The target is fungal cleavage and polyadenylation specificity factor subunit 5.

Target sequence: MSNTISLQPLSNFTFSTKESQPEEDPSVAARLQRLTNDYDAKGMRRTVEGVLVVHDHGHPHILMLQIANAFFKLPGHYLSPGEDESLGLKRRLDIQLTMDVNENTLPPGVSASGLSGASLGTDSFDLGGGDWEVGDCLGTWWRPNYETYMYPYTPPHVTKPKECKKLYLIHMPERKVLAVPKNMKLLAIPLFELYDNTARYGPQLAALVTALSKYDFVYL

Starting minibinder sequence: SLEEIREKLLEMIEATRKLRAIVDKPEIRNKYPGEAEELSKILQEASLIIEEIKYAFIKLVEEENQ

The two are predicted to dock like this:
Amino acid sequence: MSNTISLQPLSNFTFSTKESQPEEDPSVAARLQRLTNDYDAKGMRRTVEGVLVVHDHGHPHILMLQIANAFFKLPGHYLSPGEDESLGLKRRLDIQLTMDVNENTLPPGVSASGLSGASLGTDSFDLGGGDWEVGDCLGTWWRPNYETYMYPYTPPHVTKPKECKKLYLIHMPERKVLAVPKNMKLLAIPLFELYDNTARYGPQLAALVTALSKYDFVYL
Amino acid sequence: SLEEIREKLLEMIEATRKLRAIVDKPEIRNKYPGEAEELSKILQEASLIIEEIKYAFIKLVEEENQ
């Protein structure tokens, strides 16, 4: 029972569109400068990503974002210093995959500035990570320097890794509306498509098949 | 075509990742320590250039979809 995971069917989820998520940096040079400054001020970046597993008629699938019809990534983002990984991941999933909160999307008489945490316990309006459940860590990857590549361990010559990324299993709610930024696509990728397919998905995503092999799936 | 650019970009990313992994093997780093360090610096620079190409490709696709 400890390794049993219940998978919701893909058909339980509704997909809508929201405004594009802005690129954080305007250029590669700007990104590198910011990463360098952040490392000097805050130390190693901690990144968390969610592995959203569903099934289609008994075939496990992972929900992934695609940019430019080419580049796959998992929803998530880096954390603030000291931020809890589980709670921080839930917040990032809401930012990326739920409807934007602003005055035009709020019930009449409710403002975004008035939605501090104390007022949300009985609202009919869901603003946060109340229905995400963070499960096991499925992989840990380290960035050895300011480059694209990451390792699944810290090699002996890497003494100052710049980023640690953790991929967490997400236990999906029974149903949910997933709002997808319009500069991206949300795709359900079957596990057999990821198997041995680093050329298309990269090593981090391809390794998820093996990481998930320890579970017994129950297809709901 | 955009599809041809995408395919070649993905091939380039994969090839440079594999080369990086080879350069980092202990047998290479132990036998050729100076050369491995120099190659590692060059590969870091290459990854930044590849990232610039990726940024440009993403913008090109976004303009096509306007």

All structures and changes in binding described here come from computation, not measurement.

## Round 1: Leu10 to Phe

Problem: Leu10, in the binder's first helix, rests against target Phe71. What happens when it becomes Phe?

Solution: The edit is predicted to diminish binding, so the parent sequence, the best design so far, stays. Phe10 keeps the Phe71 contact and reaches target Arg200, but binder Arg6 now lies near that same arginine. Repulsion between these positive charges may outweigh the added contact.

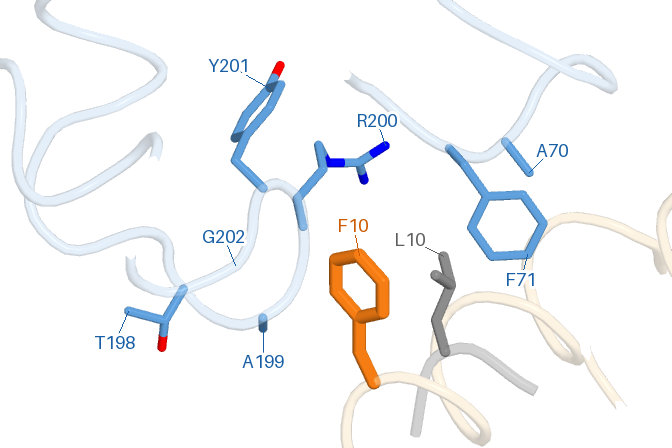
Leu10 to Phe near target Phe71 and Arg200, with the old side chain gray, the new one orange and target residues blue. Each close-up shows one of several predicted models, with close polar atoms joined by dashes; some don't hold up in repeat predictions, and the text doesn't count them.

## Round 2: Phe57 to Trp

Problem: In the binder's third helix, Phe57 lies against target Ala68 and Phe71. How does the larger Trp compare?

Solution: Predicted binding is essentially unchanged, and Phe57 stays. Trp57 touches Phe71 and hydrogen bonds to the Ala68 backbone, while binder Ser47 gains hydrogen bonding to target Thr148. Binder Ile58 loses Phe71, however, so the gains and losses may cancel.

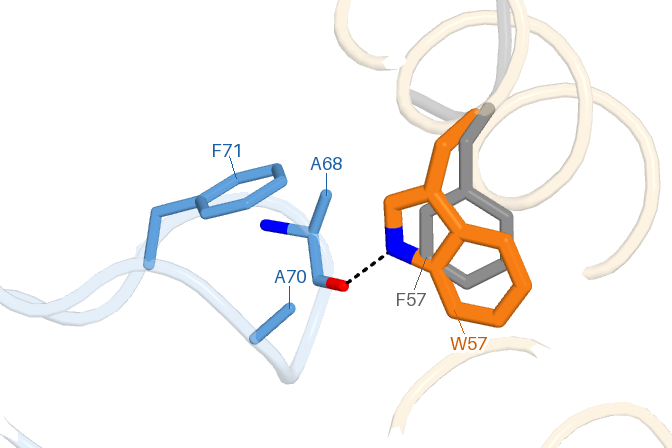
Phe57 to Trp beside target Ala68, Ala70 and Phe71.

## Round 3: Glu14 to Leu

Problem: Binder Glu14, in the first helix, hydrogen bonds to target Thr198 and touches Ala199. What does Leu do here?

Solution: Predicted binding is reduced, and the edit is dropped. The modelled placement is too uncertain to describe new contacts. Leu cannot hydrogen bond through its side chain, which may account for the loss.

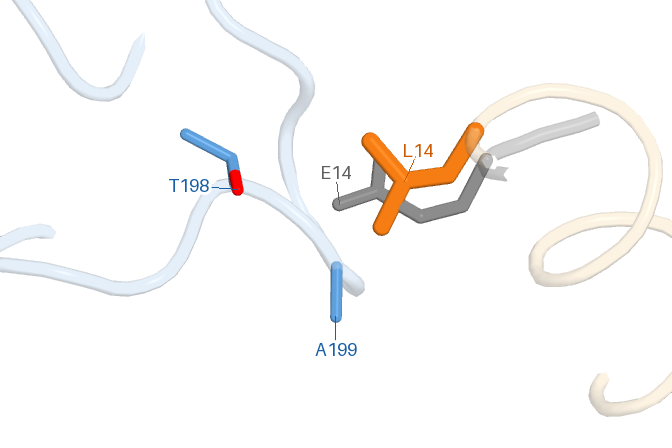
Glu14 to Leu near target Thr198 and Ala199.

## Round 4: Arg20 to Ala

Problem: Arg20, in the binder's first helix, forms a salt bridge with target Glu147 and leans on Tyr149. What follows from shortening it to Ala?

Solution: This edit is predicted to boost binding and enters the parent sequence. Ala20 still touches Tyr149, the salt bridge disappears, and contacts shift along the helix. Binder Leu2 meets target Asn69, Glu3 pairs with target Arg200, and Arg6 hydrogen bonds to the target's Ala70 backbone. Meanwhile, binder Leu10, Glu14 and Arg17 lose their links to target Phe71, Thr198 and Pro203, respectively. A small, helix-favoring side chain may let the binder settle more comfortably against Tyr149.

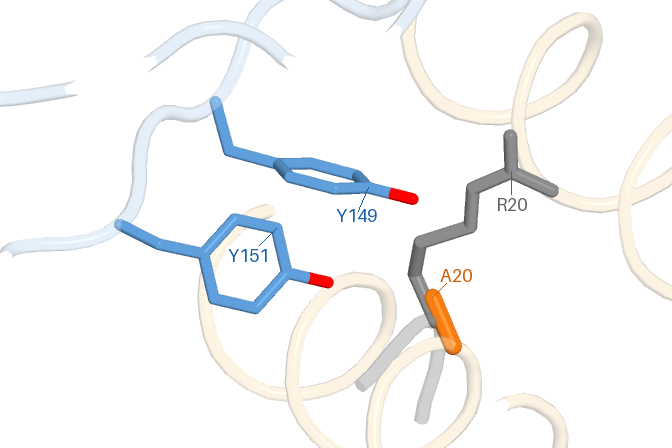
Arg20 to Ala near target Tyr149 and Tyr151, with the old binder laid onto the new pose.

## Round 5: Arg6 to His

Problem: Early in the first helix, binder Arg6 hydrogen bonds to the backbones of target Ala70 and Arg200. It also touches Phe71, Phe72 and Arg200, whose positive charge it shares. How does His fare?

Solution: Predicted binding stays about level, so Arg6 remains. His6 preserves the backbone hydrogen bonds and sits against Ala70 and Phe71, while binder Leu2 leaves target Asn69. Relief of charge repulsion may offset the loss of arginine's reach.

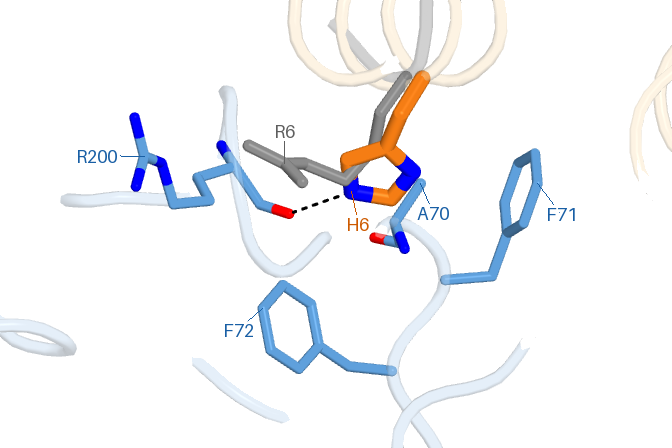
Arg6 to His among target Ala70, Phe71, Phe72 and Arg200.

## Round 6: Leu48 to Ala

Problem: Leu48, in the binder's third helix, nestles against target Val28. What is the effect of trimming it to Ala?

Solution: Predicted binding is sharply reduced, and Leu48 stays. Ala48 only grazes Val28 and Leu32 on the target's helix. Contacts elsewhere are both gained and lost, but the likeliest cause is that a methyl group cannot cover this hydrophobic patch.

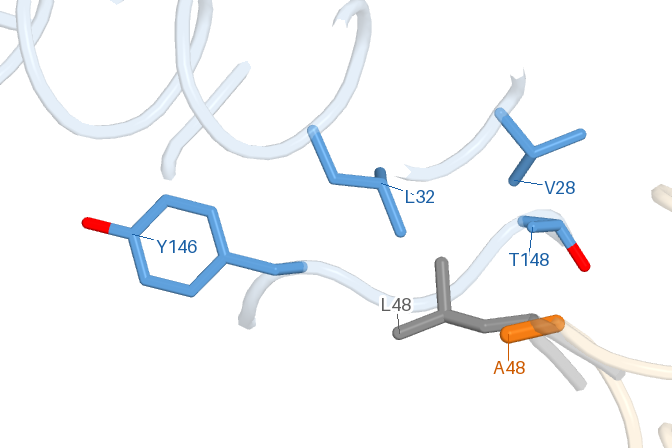
Leu48 to Ala near target Val28, Leu32, Tyr146 and Thr148.

## Round 7: Arg17 to Glu

Problem: From the first helix, binder Arg17 lies along target Tyr149 and Tyr151. What happens when Glu reverses its charge?

Solution: The edit is predicted to diminish binding greatly and is discarded. Glu17 retains only Tyr149. Binder Leu10 and Glu14 regain target contacts, while those that Leu2, Glu3 and Arg6 acquired in round 4 disappear. Arginine's long, positive side chain probably suits the aromatic rings better than a shorter acid does.

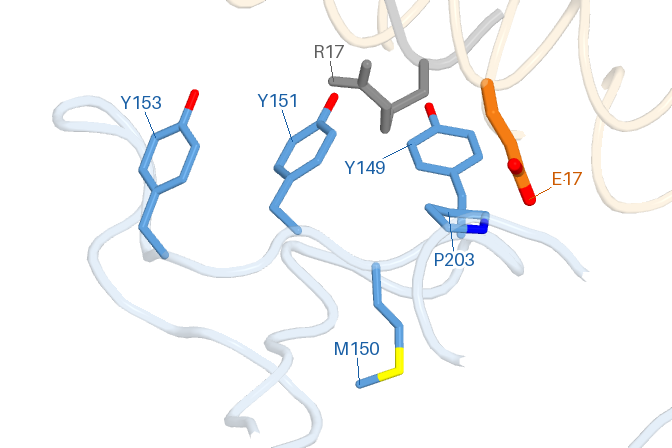
Arg17 to Glu near target Tyr149, Tyr151 and Pro203.

## Round 8: Leu9 to Phe

Problem: Binder Leu9, also in the first helix, contacts target Phe71. Does an aromatic Phe make a difference?

Solution: There is little change in predicted binding, and the parent sequence is retained. Phe9 meets the same ring, while binder Arg6 stops nestling against target Phe71 and Arg200. Either hydrophobic side chain appears adequate here.

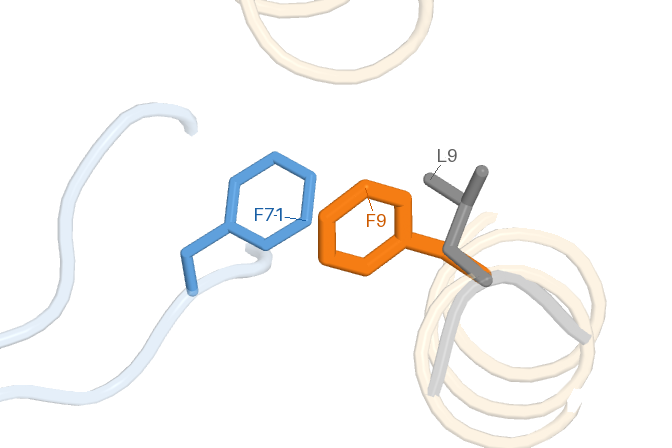
Leu9 to Phe beside target Phe71.

## Round 9: Leu43 to Ile

Problem: Leu43, in the binder's third helix, only brushes target Tyr149. How does its isomer Ile perform?

Solution: Predicted binding is greatly reduced, so Leu43 stays. Ile43 makes similarly faint contact, and binder Ile58 gains target Ile67, so the contacts do not explain the drop. Ile branches closer to the backbone and may disturb how the binder's own helices fit together.

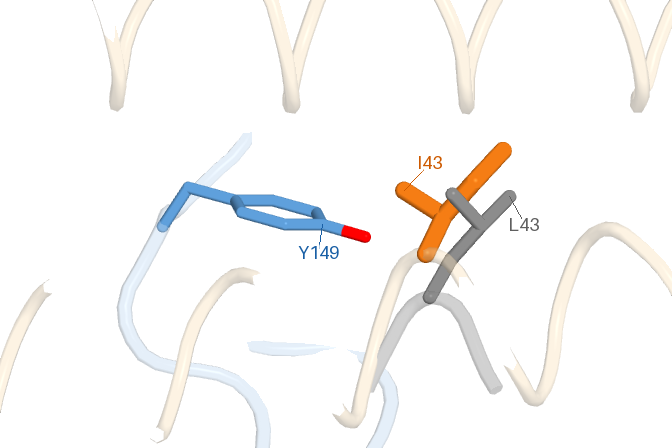
Leu43 to Ile near target Tyr149.

## Round 10: Glu62 to Pro

Problem: Near the end of the third helix, binder Glu62 makes glancing contact with target Ile67. What does Pro bring?

Solution: Pro is predicted to diminish binding and is not kept. It has no lasting contact with the target. Lacking a backbone amide hydrogen, it may distort the helix beside binder Ile58 and Val61, which face the target.

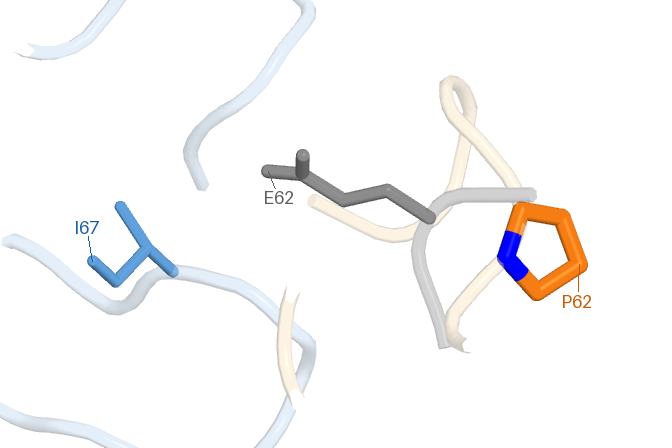
Glu62 to Pro near target Ile67.

## Round 11: Leu43 to Met

Problem: Binder Leu43 still lies at the fringe of target Tyr149. What happens with flexible, unbranched Met?

Solution: Predicted binding is reduced, though less than with Ile, and Leu again stays. Met43 also just skims Tyr149, so the contacts offer no explanation. Since Met loses too, branching near the backbone cannot be the whole story. The position may need leucine's particular shape.

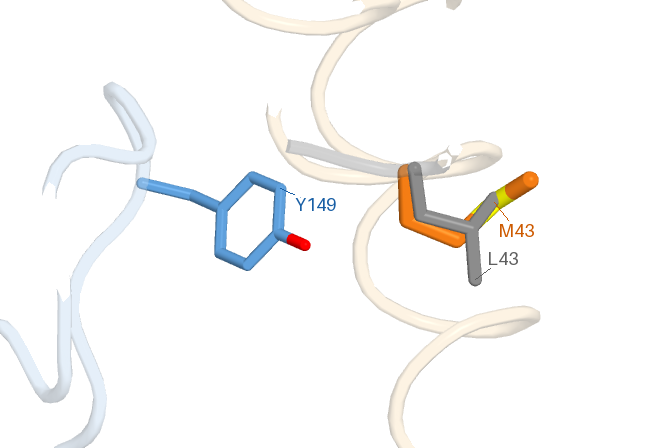
Leu43 to Met near target Tyr149.

## Round 12: Phe57 to Tyr

Problem: In the current parent sequence, Phe57 of the third helix touches only target Phe71. What comes of adding a hydroxyl to make Tyr?

Solution: Predicted binding is improved, and Tyr57 joins Ala20 in the parent sequence. It contacts both target Ala68 and Phe71. Binder Leu10 returns to Phe71, and Glu14 hydrogen bonds to target Thr198 and the Ala199 backbone, while the round 4 gains at Leu2, Glu3 and Arg6 lapse. No hydrogen bond from the new hydroxyl to the target appears, so the benefit may lie in fit. Size alone seems insufficient, since Trp brought no gain in the starting design.

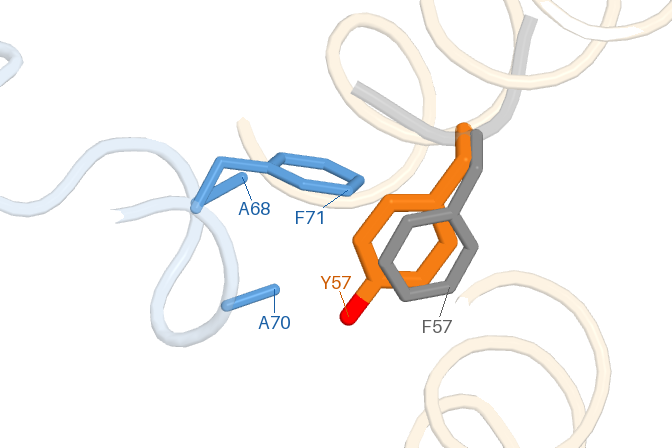
Phe57 to Tyr beside target Ala68, Ala70 and Phe71.

## Round 13: Leu48 to Thr

Problem: Binder Leu48 continues to rest on target Val28. How does the smaller, polar Thr compare?

Solution: With Thr, predicted binding is reduced, and the edit is set aside. Thr48 scarcely reaches Val28. Neighboring binder Ser47 trades its snug contact with target Thr148 and Tyr149 for contact with Glu147 and a hydrogen bond to Thr148. As with Ala, the likely problem is too little hydrophobic bulk.

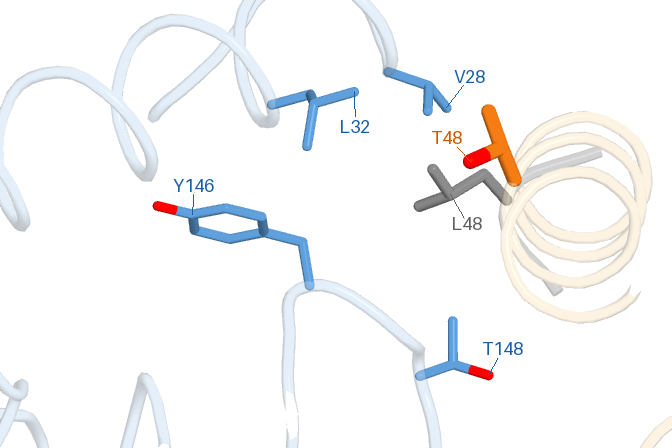
Leu48 to Thr near target Val28, Leu32, Tyr146 and Thr148.

## Round 14: Arg29 to Phe

Problem: Arg29, in the binder's second helix, lies against His157 in a target loop. What happens when Phe takes its place?

Solution: Phe is predicted to boost binding and is carried forward. It keeps the His157 contact, although binder Asp24 loses its hydrogen bond to that residue. Binder Pro26 now meets target Pro156, the binder's Ala21 backbone hydrogen bonds to target Tyr151, and binder Glu14 settles against target Thr198. A rigid ring may seat this loop better than a flexible, charged chain.

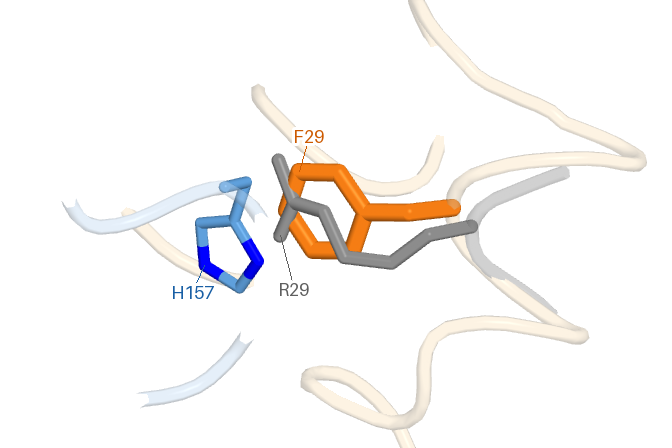
Arg29 to Phe beside target His157.

## Round 15: Glu11 to Lys

Problem: Glu11, in the binder's first helix, has no persistent contact with the target. Does switching it to Lys matter?

Solution: The switch is predicted to diminish binding, so Glu11 remains. Lys11 also makes no steady contact. Elsewhere, binder Gln44 moves its hydrogen bond from target Asn145 to Glu147, Ser47 loses its bond to the target's Thr148 backbone, and Arg6 and Asp24 gain bonds to target Asn69 and His157. These scattered shifts give no clear cause, though an altered charge balance may contribute.

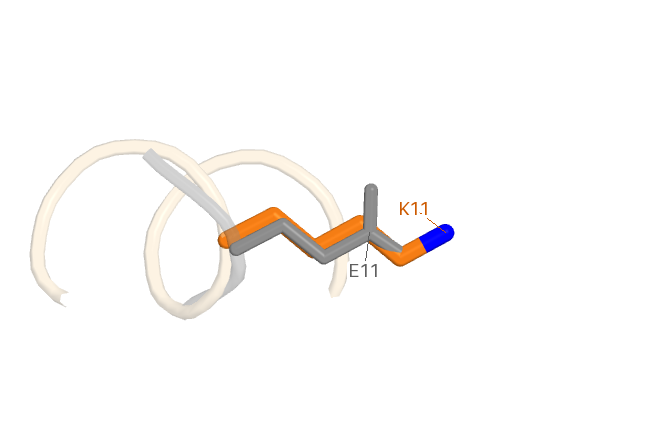
Glu11 to Lys, with no target residue close enough to be drawn.

## The resulting design

The best design overall combines Arg20 to Ala, Phe57 to Tyr and Arg29 to Phe. Its predicted binding is greatly improved over the start, and its interface is modelled with confidence.

Final sequence: SLEEIREKLLEMIEATRKLAAIVDKPEIFNKYPGEAEELSKILQEASLIIEEIKYAYIKLVEEENQ

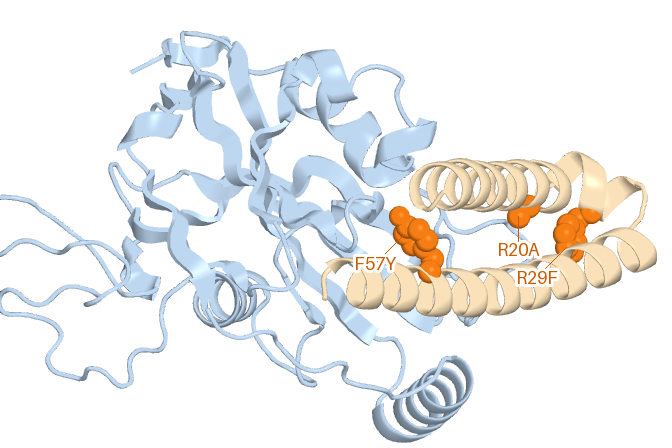
The whole final complex, with the target pale blue, the binder pale orange and the side chains that differ from the start as orange spheres.

Around target Ile67, Ala68 and Phe71, the predictions favor hydrophobic cover from binder Leu10, Tyr57, Ile58 and Val61, with Tyr the best ring tried at 57. At target Val28 they favor a full-sized hydrophobic residue, Leu48. Nearby, binder Glu51 forms a salt bridge with target Arg31, while Gln44 and Ser47 hydrogen bond to target Asn145 and Thr148, though these binder positions are not themselves varied.

Against target Tyr149 and Tyr151, the predictions favor long, positive Arg at binder position 17 and small Ala at 20. They also favor aromatic Phe29 at target His157 and hydrogen-bonding Glu14 at target Thr198. Binder positions 6 and 9 tolerate His and Phe, respectively, without gain.

The predictions argue against shrinking binder Leu48, making position 17 acidic, enlarging Leu10 to Phe or replacing Glu14 with Leu. Residues with little target contact need care too: they favor keeping Leu43 and Glu11, and avoiding Pro at 62.